Engineer: A tryptophan, set in a strand beside several charged residues, marks the site on this target, a DUF995 domain-containing protein from Rhodocyclales. The binder is a nanobody.

The target sequence is: MRKIIWLLLPAVASFAAVADEAGTRLSGEELKALVTGATVTHVSRSSGSLRRWKNEPDGNFMATSDNKKFGSAMGTQSGTSPGTWSISDEGKFCVRIDWKRVEEKWCAYIVRAADGGYYLNSVEPGREIEFSK

The starting design is: EVQLQASGGGFVQPGGSLRLSCAASGSTISNYSVGWFRQAPGKEREFVSAISSDDDGTSYYADSVKGRFTISRDNSKNTVYLQMNSLRAEDTATYYCAPVLIYGNSFIPLYWGQGTQVTVSS

Modelled complex:
Amino acid sequence: MRKIIWLLLPAVASFAAVADEAGTRLSGEELKALVTGATVTHVSRSSGSLRRWKNEPDGNFMATSDNKKFGSAMGTQSGTSPGTWSISDEGKFCVRIDWKRVEEKWCAYIVRAADGGYYLNSVEPGREIEFSK
Amino acid sequence: EVQLQASGGGFVQPGGSLRLSCAASGSTISNYSVGWFRQAPGKEREFVSAISSDDDGTSYYADSVKGRFTISRDNSKNTVYLQMNSLRAEDTATYYCAPVLIYGNSFIPLYWGQGTQVTVSS
């Protein structure tokens, strides 16, 4: 009778490569090159609205918002709202959007994932942001 | 289930500053979007500012306070702050913090706690 020897292969290093390990934070100079003149497409994680604008070189833009949920005229696709963008001293991408009755503000680092996608602060679902020229 | 307590109100001269605190208990504040609302005598309760639950901490400001008020979150203290600068007589109100649902540009309070009085008077 031959005994079957179970060879325990060492566990292949899991690609539990954490999203942070897969992403590279852009420097302020890299960020400036990426975002200046770019069309930004972003689904707001807090509101669920799809946002789109073009970063004009002077720091201005006009944003649209698409809210497919019921009940809010403020989430319609037909309106535009003025906004501004900048790069902070810490190298964050910053925006201010003047919606009809409320100002929205945020700053975030931009992280480039291994697949070339961009994310706000860390590579996680729901933090995606697109830049196109 | 989360309990929010507003504090830090007081009397201040026009042009002065105050910092309000919204301390959470019973849950972790970063799991909630938190909004500040105010009600002046004889007026309806109105939205002031909100901070989203996500890590980016997206902030929102009513037009009447933008540029003067700053909302922030300190997760280590389980607290949301409202820094109020350049205060005006029109900012006199009872201020409330509440967990909110953010829906488009609407801020829906889930429930109310006790408020804190801010009085701006010379």

Numbering runs sequentially along each chain, with no antibody scheme. How do the two meet?

Analyst: Every structure and every effect on binding here is a computed prediction, not a measurement. The tryptophan is target W106, and binder T58 in CDR2 rests against it. Binder S59 and Y61 pair backbone to backbone with target K105 and E103, while CDR3 touches the target loops bearing S46, F70 and W99. Each step edits the parent, meaning the best design so far.

Engineer: Are S52->N and Y103->Q together likely to reinforce the interaction?

Analyst: No, they are predicted to undermine it severely. In the parent, S52 in CDR2 grazes target S46, and Y103 in CDR3 lies against target F70. The variant has no reliable placement on the target. Losing the aromatic contact may matter, but this step cannot separate the edits.

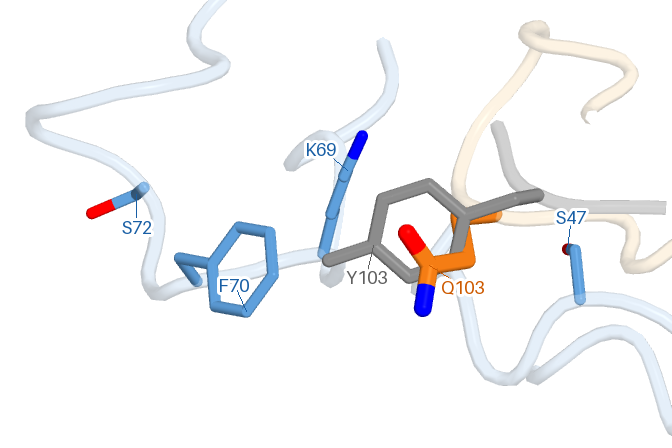
Binder Y103->Q, with the old side chain gray, the new one orange, and target S47, K69, F70 and S72 blue. Here and below, any dashes link polar atoms that lie close in one sampled model; the text follows the consensus of the predictions, so the two can differ.

Engineer: Does the binder attach better after I102->A?

Analyst: No, it is predicted to attach far less well. Binder I102 in CDR3 leans on target S46 and S47, and with alanine no dependable complex emerges. A lone methyl group is probably too short to reach that loop.

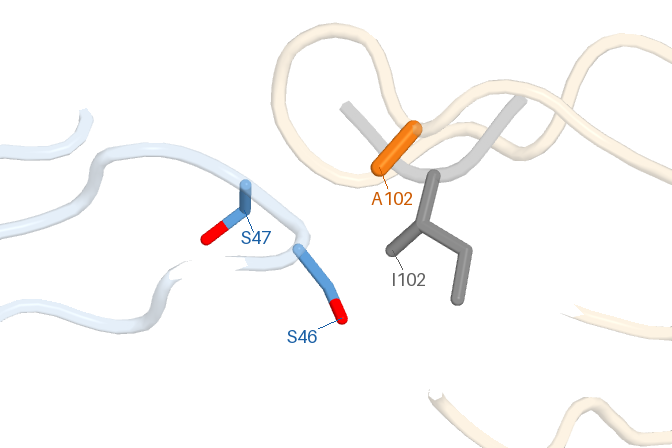
Binder I102->A beside target S46 and S47.

Engineer: Is it a worse binder than the parent with S52->N alone?

Analyst: Yes, it is predicted to bind worse. Asparagine turns a faint touch on target S46 into a hydrogen bond, and binder D54 gains a salt bridge to target R45, while binder I102 loses target S47. These mostly favorable changes do not readily explain the decline. It is milder than in the first step, suggesting that Y103->Q adds harm there.

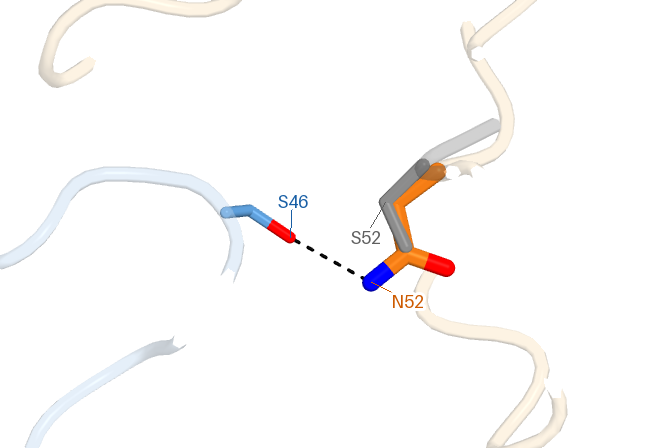
Binder S52->N next to target S46.

Engineer: Suppose D55->E and Y103->L are both present. Is the binder poorer?

Analyst: Yes, far poorer, by prediction. The parent's D55 in CDR2 forms a salt bridge with target R127, though it also sits near the like charge of target E124. Glutamate moves the charge outward, and leucine removes the ring that meets target F70. The variant's position is too uncertain to show which matters.

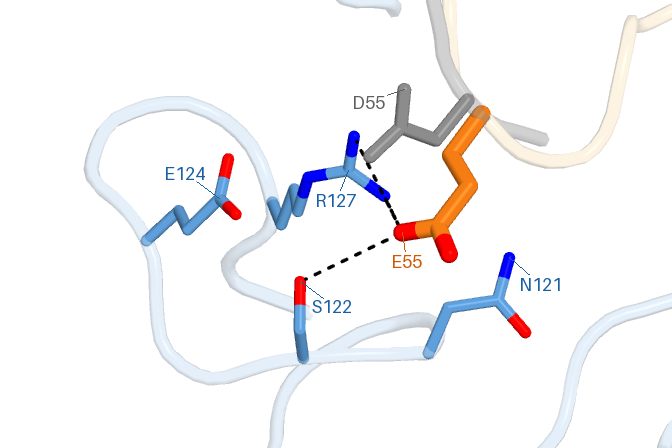
Binder D55->E among target N121, S122, E124 and R127.

Engineer: Describe how the I102->Q variant binds compared with the parent.

Analyst: It is predicted to bind more tightly and becomes the new parent. Glutamine keeps isoleucine's contacts with target S46 and S47, although binder F107 loses its contact with target V102. Glutamine has the reach that alanine lacks, and its amide plausibly suits serine hydroxyls better than a hydrocarbon does.

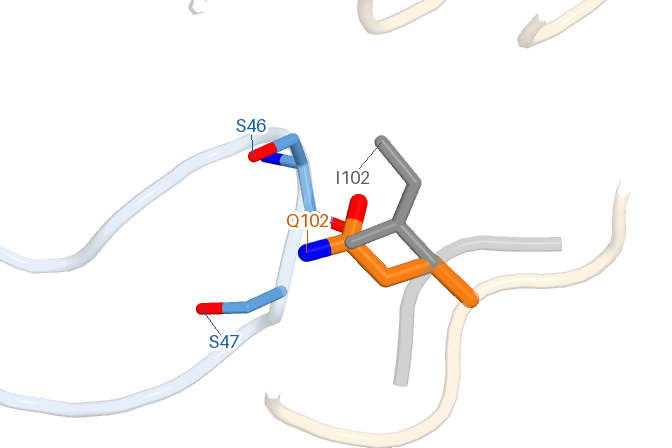
Binder I102->Q with target S46 and S47.

Engineer: On that new parent, is D55->F likely to reinforce the interaction?

Analyst: No, it is expected to undermine it badly. Phenylalanine cannot make aspartate's salt bridge to target R127, and no trustworthy arrangement of the complex remains. Either the lost charge or the added bulk could be responsible.

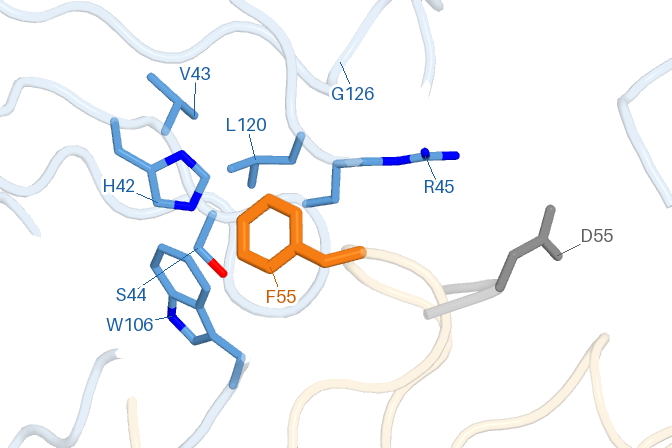
Binder D55->F, laid onto the parent's pose, near target H42, R45, W106 and L120.

Engineer: Does the binder attach better with the smaller D55->S?

Analyst: No, its predicted attachment is much weaker. Serine also gives up the bridge to target R127, and the binder again lacks a clear placement. Since both a small and a large neutral residue fare badly, the missing charge is the likelier cause.

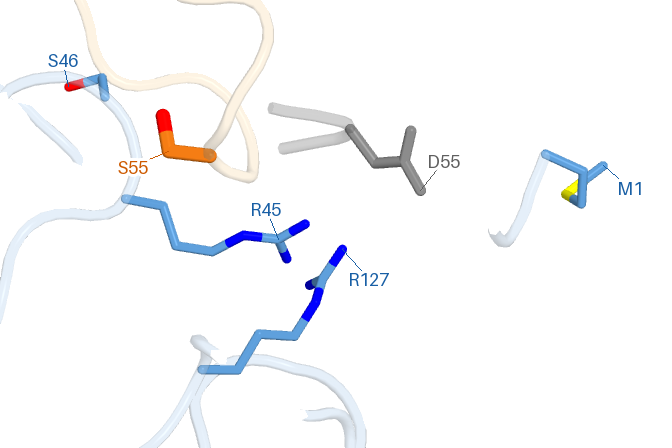
Binder D55->S, laid onto the parent's pose, near target R45, S46 and R127.

Engineer: Is the binder worse than the parent after S59->N?

Analyst: Yes, its computed binding is far worse. Binder S59 in CDR2 pairs its backbone with that of target K105 and makes a further hydrogen bond to that backbone. The variant has no credible docked position. Serine's short hydroxyl may fit between the paired strands in a way the longer amide cannot.

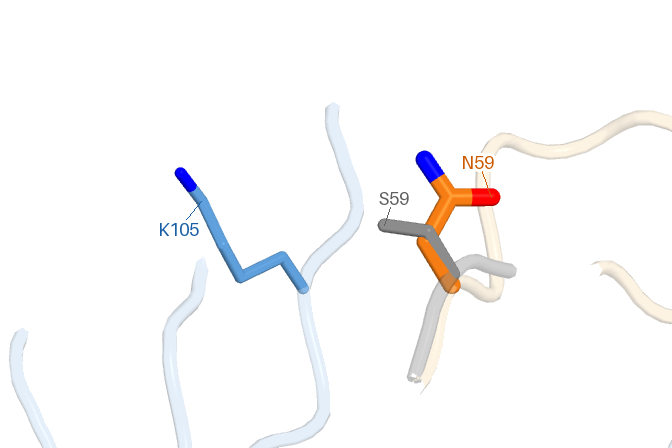
Binder S59->N, overlaid on the parent's pose, beside target K105.

Engineer: Suppose the edit is N105->K. Does that make a poorer binder?

Analyst: Yes, a much poorer one is predicted. Binder N105 in CDR3 sits against target W99 and V102, and with lysine the binding geometry is unresolved. A positive charge may be unwelcome on this hydrophobic patch, which adjoins target K100 and R101.

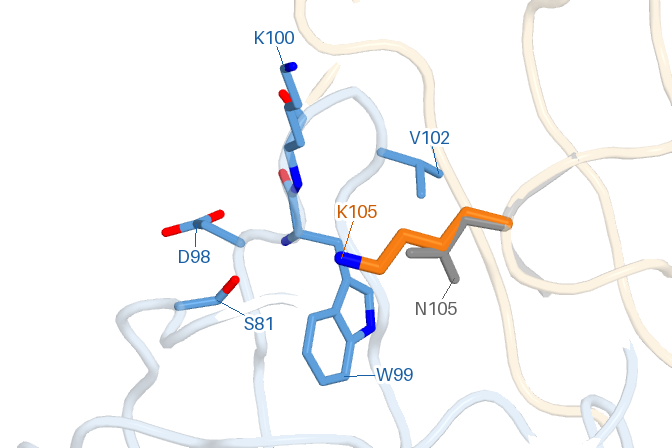
Binder N105->K, overlaid on the parent's pose, near target D98, W99, K100 and V102.

Engineer: How does a variant with T58->Y and N105->L compare with the parent?

Analyst: It is modelled to bind more tightly, and both edits carry forward. Binder T58 touches target E104 and W106. Tyrosine keeps those contacts, extends to target S44 and S46, and hydrogen-bonds to target H42. Leucine covers target W99 and V102 as asparagine does, but with a nonpolar surface to match theirs. Binder Q102 also gains a hydrogen bond to target S46, and binder D63 meets target R101. Either edit could account for the gain.

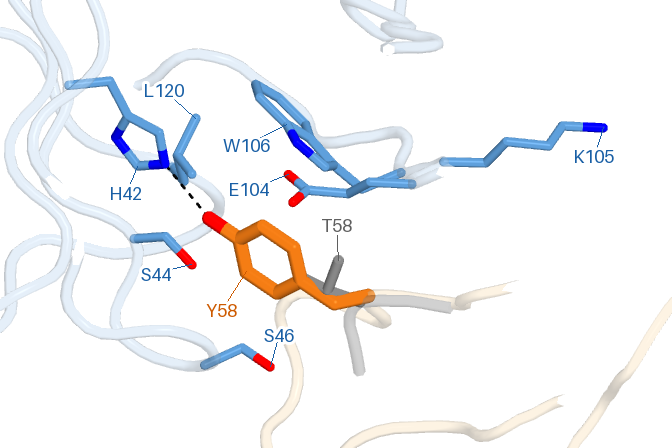
Binder T58->Y with target H42, S44, S46, E104 and W106.

Engineer: Is D56->N likely to reinforce the interaction?

Analyst: No, it is predicted to leave it about as is, so the parent stays. Binder D56 in CDR2 touches target L120, hydrogen-bonds to target N121 and forms a salt bridge with target R127. Asparagine loses only the bridge, while binder D54 gains one to target R45. The charge at position 56 seems dispensable, or else the new bridge compensates.

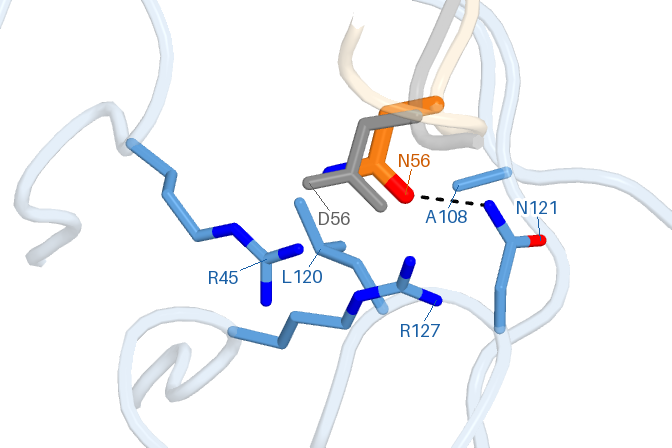
Binder D56->N among target R45, L120, N121 and R127.

Engineer: After S106->L, does the binder attach better than before?

Analyst: No, predicted attachment is about the same, and the edit is not kept. Binder S106 in CDR3 only brushes target M74, whereas leucine rests on target F70. An added hydrophobic contact with this loop apparently brings little.

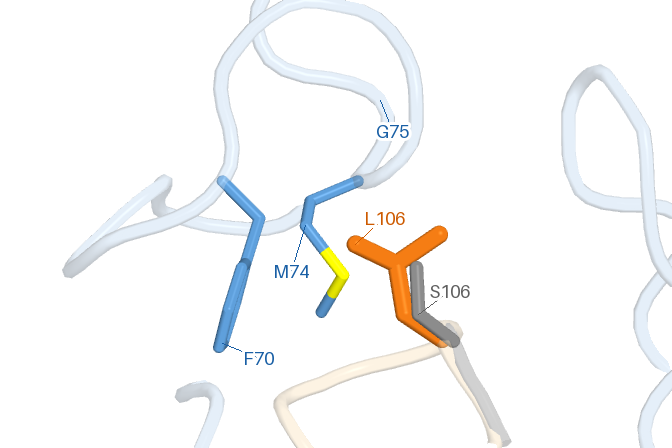
Binder S106->L near target F70, M74 and G75.

Engineer: Is the binder worse after Y103->F?

Analyst: Yes, it is predicted to bind far worse. Only a hydroxyl is removed, yet the binder sits differently, and the ring leaves target F70 for target R51, V102 and E104. The parent's contacts do not explain why so small an edit matters so much.

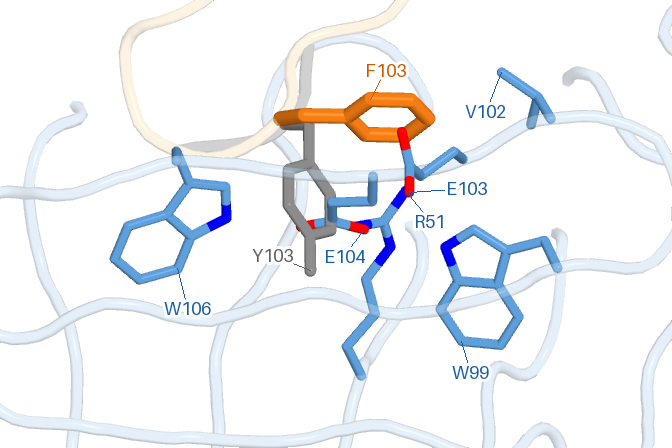
Binder Y103->F, with the parent laid onto the new pose, near target R51, V102 and E104.

Engineer: Suppose D56->V and Y103->R come together. Does the binder become poorer?

Analyst: No, it is predicted to be better, and this becomes the parent. Valine gives up the polar bonds to target N121 and R127, keeps target L120, and adds target W106 and A108, a hydrophobic patch that plausibly suits it. Arginine scarcely reaches target F70, so close packing there seems inessential in this design. Binder D54 gains a salt bridge to target R45, and binder Y58 loses contact with target E104. Neither edit appears alone, so the credit cannot be divided.

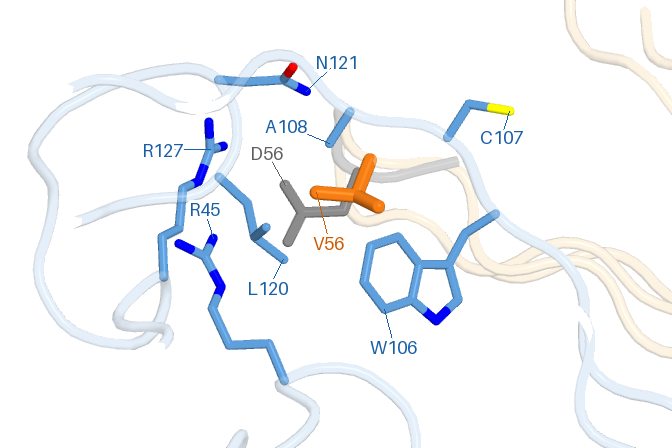
Binder D56->V with target W106, A108, L120, N121 and R127.

Engineer: Describe the binding with S52->K and Y58->L, relative to that parent.

Analyst: It is predicted to be far weaker. Lysine puts a long, charged chain where serine just skims target S46, and leucine lacks the hydroxyl that binder Y58 offers target H42. The variant cannot be placed reliably, so its contacts are unknown.

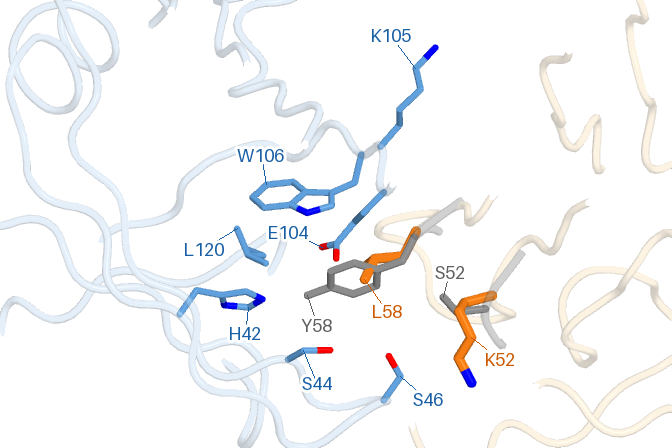
Binder Y58->L and S52->K near target H42, S44, S46 and W106.

Engineer: Are S52->T and D55->E likely to reinforce the interaction?

Analyst: No, they are expected to undermine it. Threonine, like serine, hardly touches target S46. Glutamate keeps the bridge to target R127 and lies against it and target N121. Binder Y60 gains a hydrogen bond to target E104, but binder V56 loses target A108 and binder Y58 loses target S44. One or both larger side chains may nudge CDR2 out of its fit.

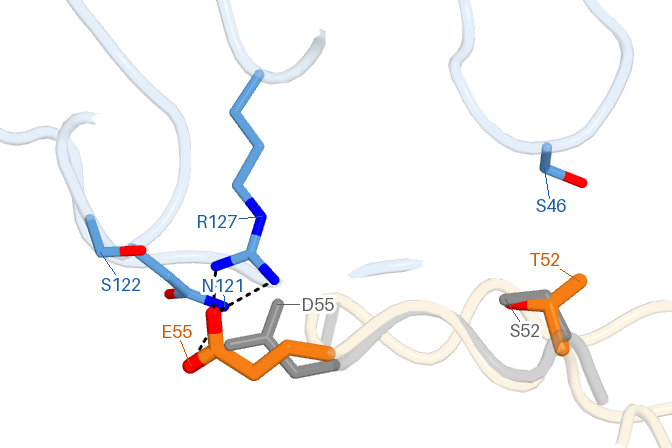
Binder D55->E and S52->T with target S46, N121, S122 and R127.

Engineer: Does the binder attach better with Y58->L alone?

Analyst: No, it is predicted to attach far less well. Leucine retains target W106 but loses target S44, S46 and the hydrogen bond to H42. Hydrophobic contact with the tryptophan seems insufficient without tyrosine's reach and hydroxyl.

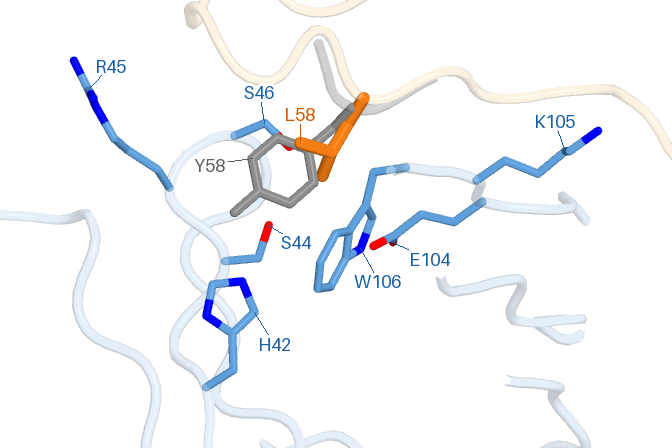
Binder Y58->L beside target H42, S44, S46 and W106.

Engineer: Which design is best overall?

Analyst: The one carrying D56->V, T58->Y, I102->Q, Y103->R and N105->L. It is predicted to bind far better than the start, with a confidently modelled interface.

Its sequence is: EVQLQASGGGFVQPGGSLRLSCAASGSTISNYSVGWFRQAPGKEREFVSAISSDDVGYSYYADSVKGRFTISRDNSKNTVYLQMNSLRAEDTATYYCAPVLQRGLSFIPLYWGQGTQVTVSS

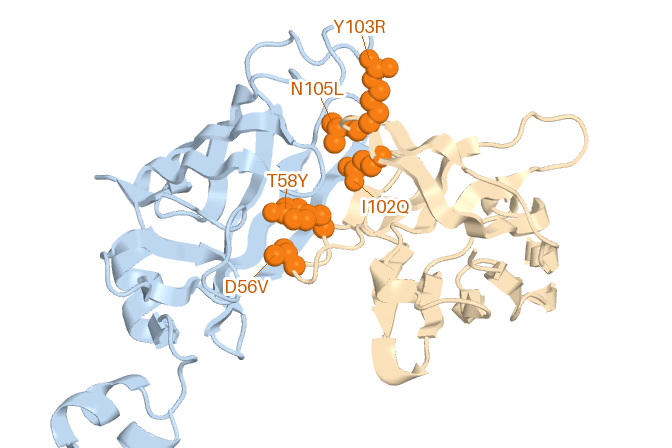
The whole final complex, with the target pale blue, the binder pale orange, and side chains that differ from the start as orange spheres.

Engineer: What does this target want from a binder?

Analyst: The predictions favor backbone pairing of binder S59 and Y61 with target K105 and E103, with a small serine at position 59. Beside it, they favor a tyrosine at binder position 58 that spans target W106 to H42, and an aspartate at 55 facing target R127. Binder position 102 does best with glutamine, long and polar enough to engage target S46.

The best design also puts nonpolar side chains on the hydrophobic patches, with binder V56 on target W106, A108 and L120, and binder L105 on target W99 and V102, though each arrives with a partner edit. Binder D54, Y60 and K66 add polar bonds to target R45, S46 and D98 respectively, but no step tests them.

The predictions disfavor neutral residues at binder position 55, leucine at 58, asparagine at 59, alanine at 102 and lysine at 105. Every variant that enlarges binder S52 also fares worse, though only asparagine appears alone. Binder position 103 calls for caution, since phenylalanine sharply weakens predicted binding while arginine is accepted alongside V56.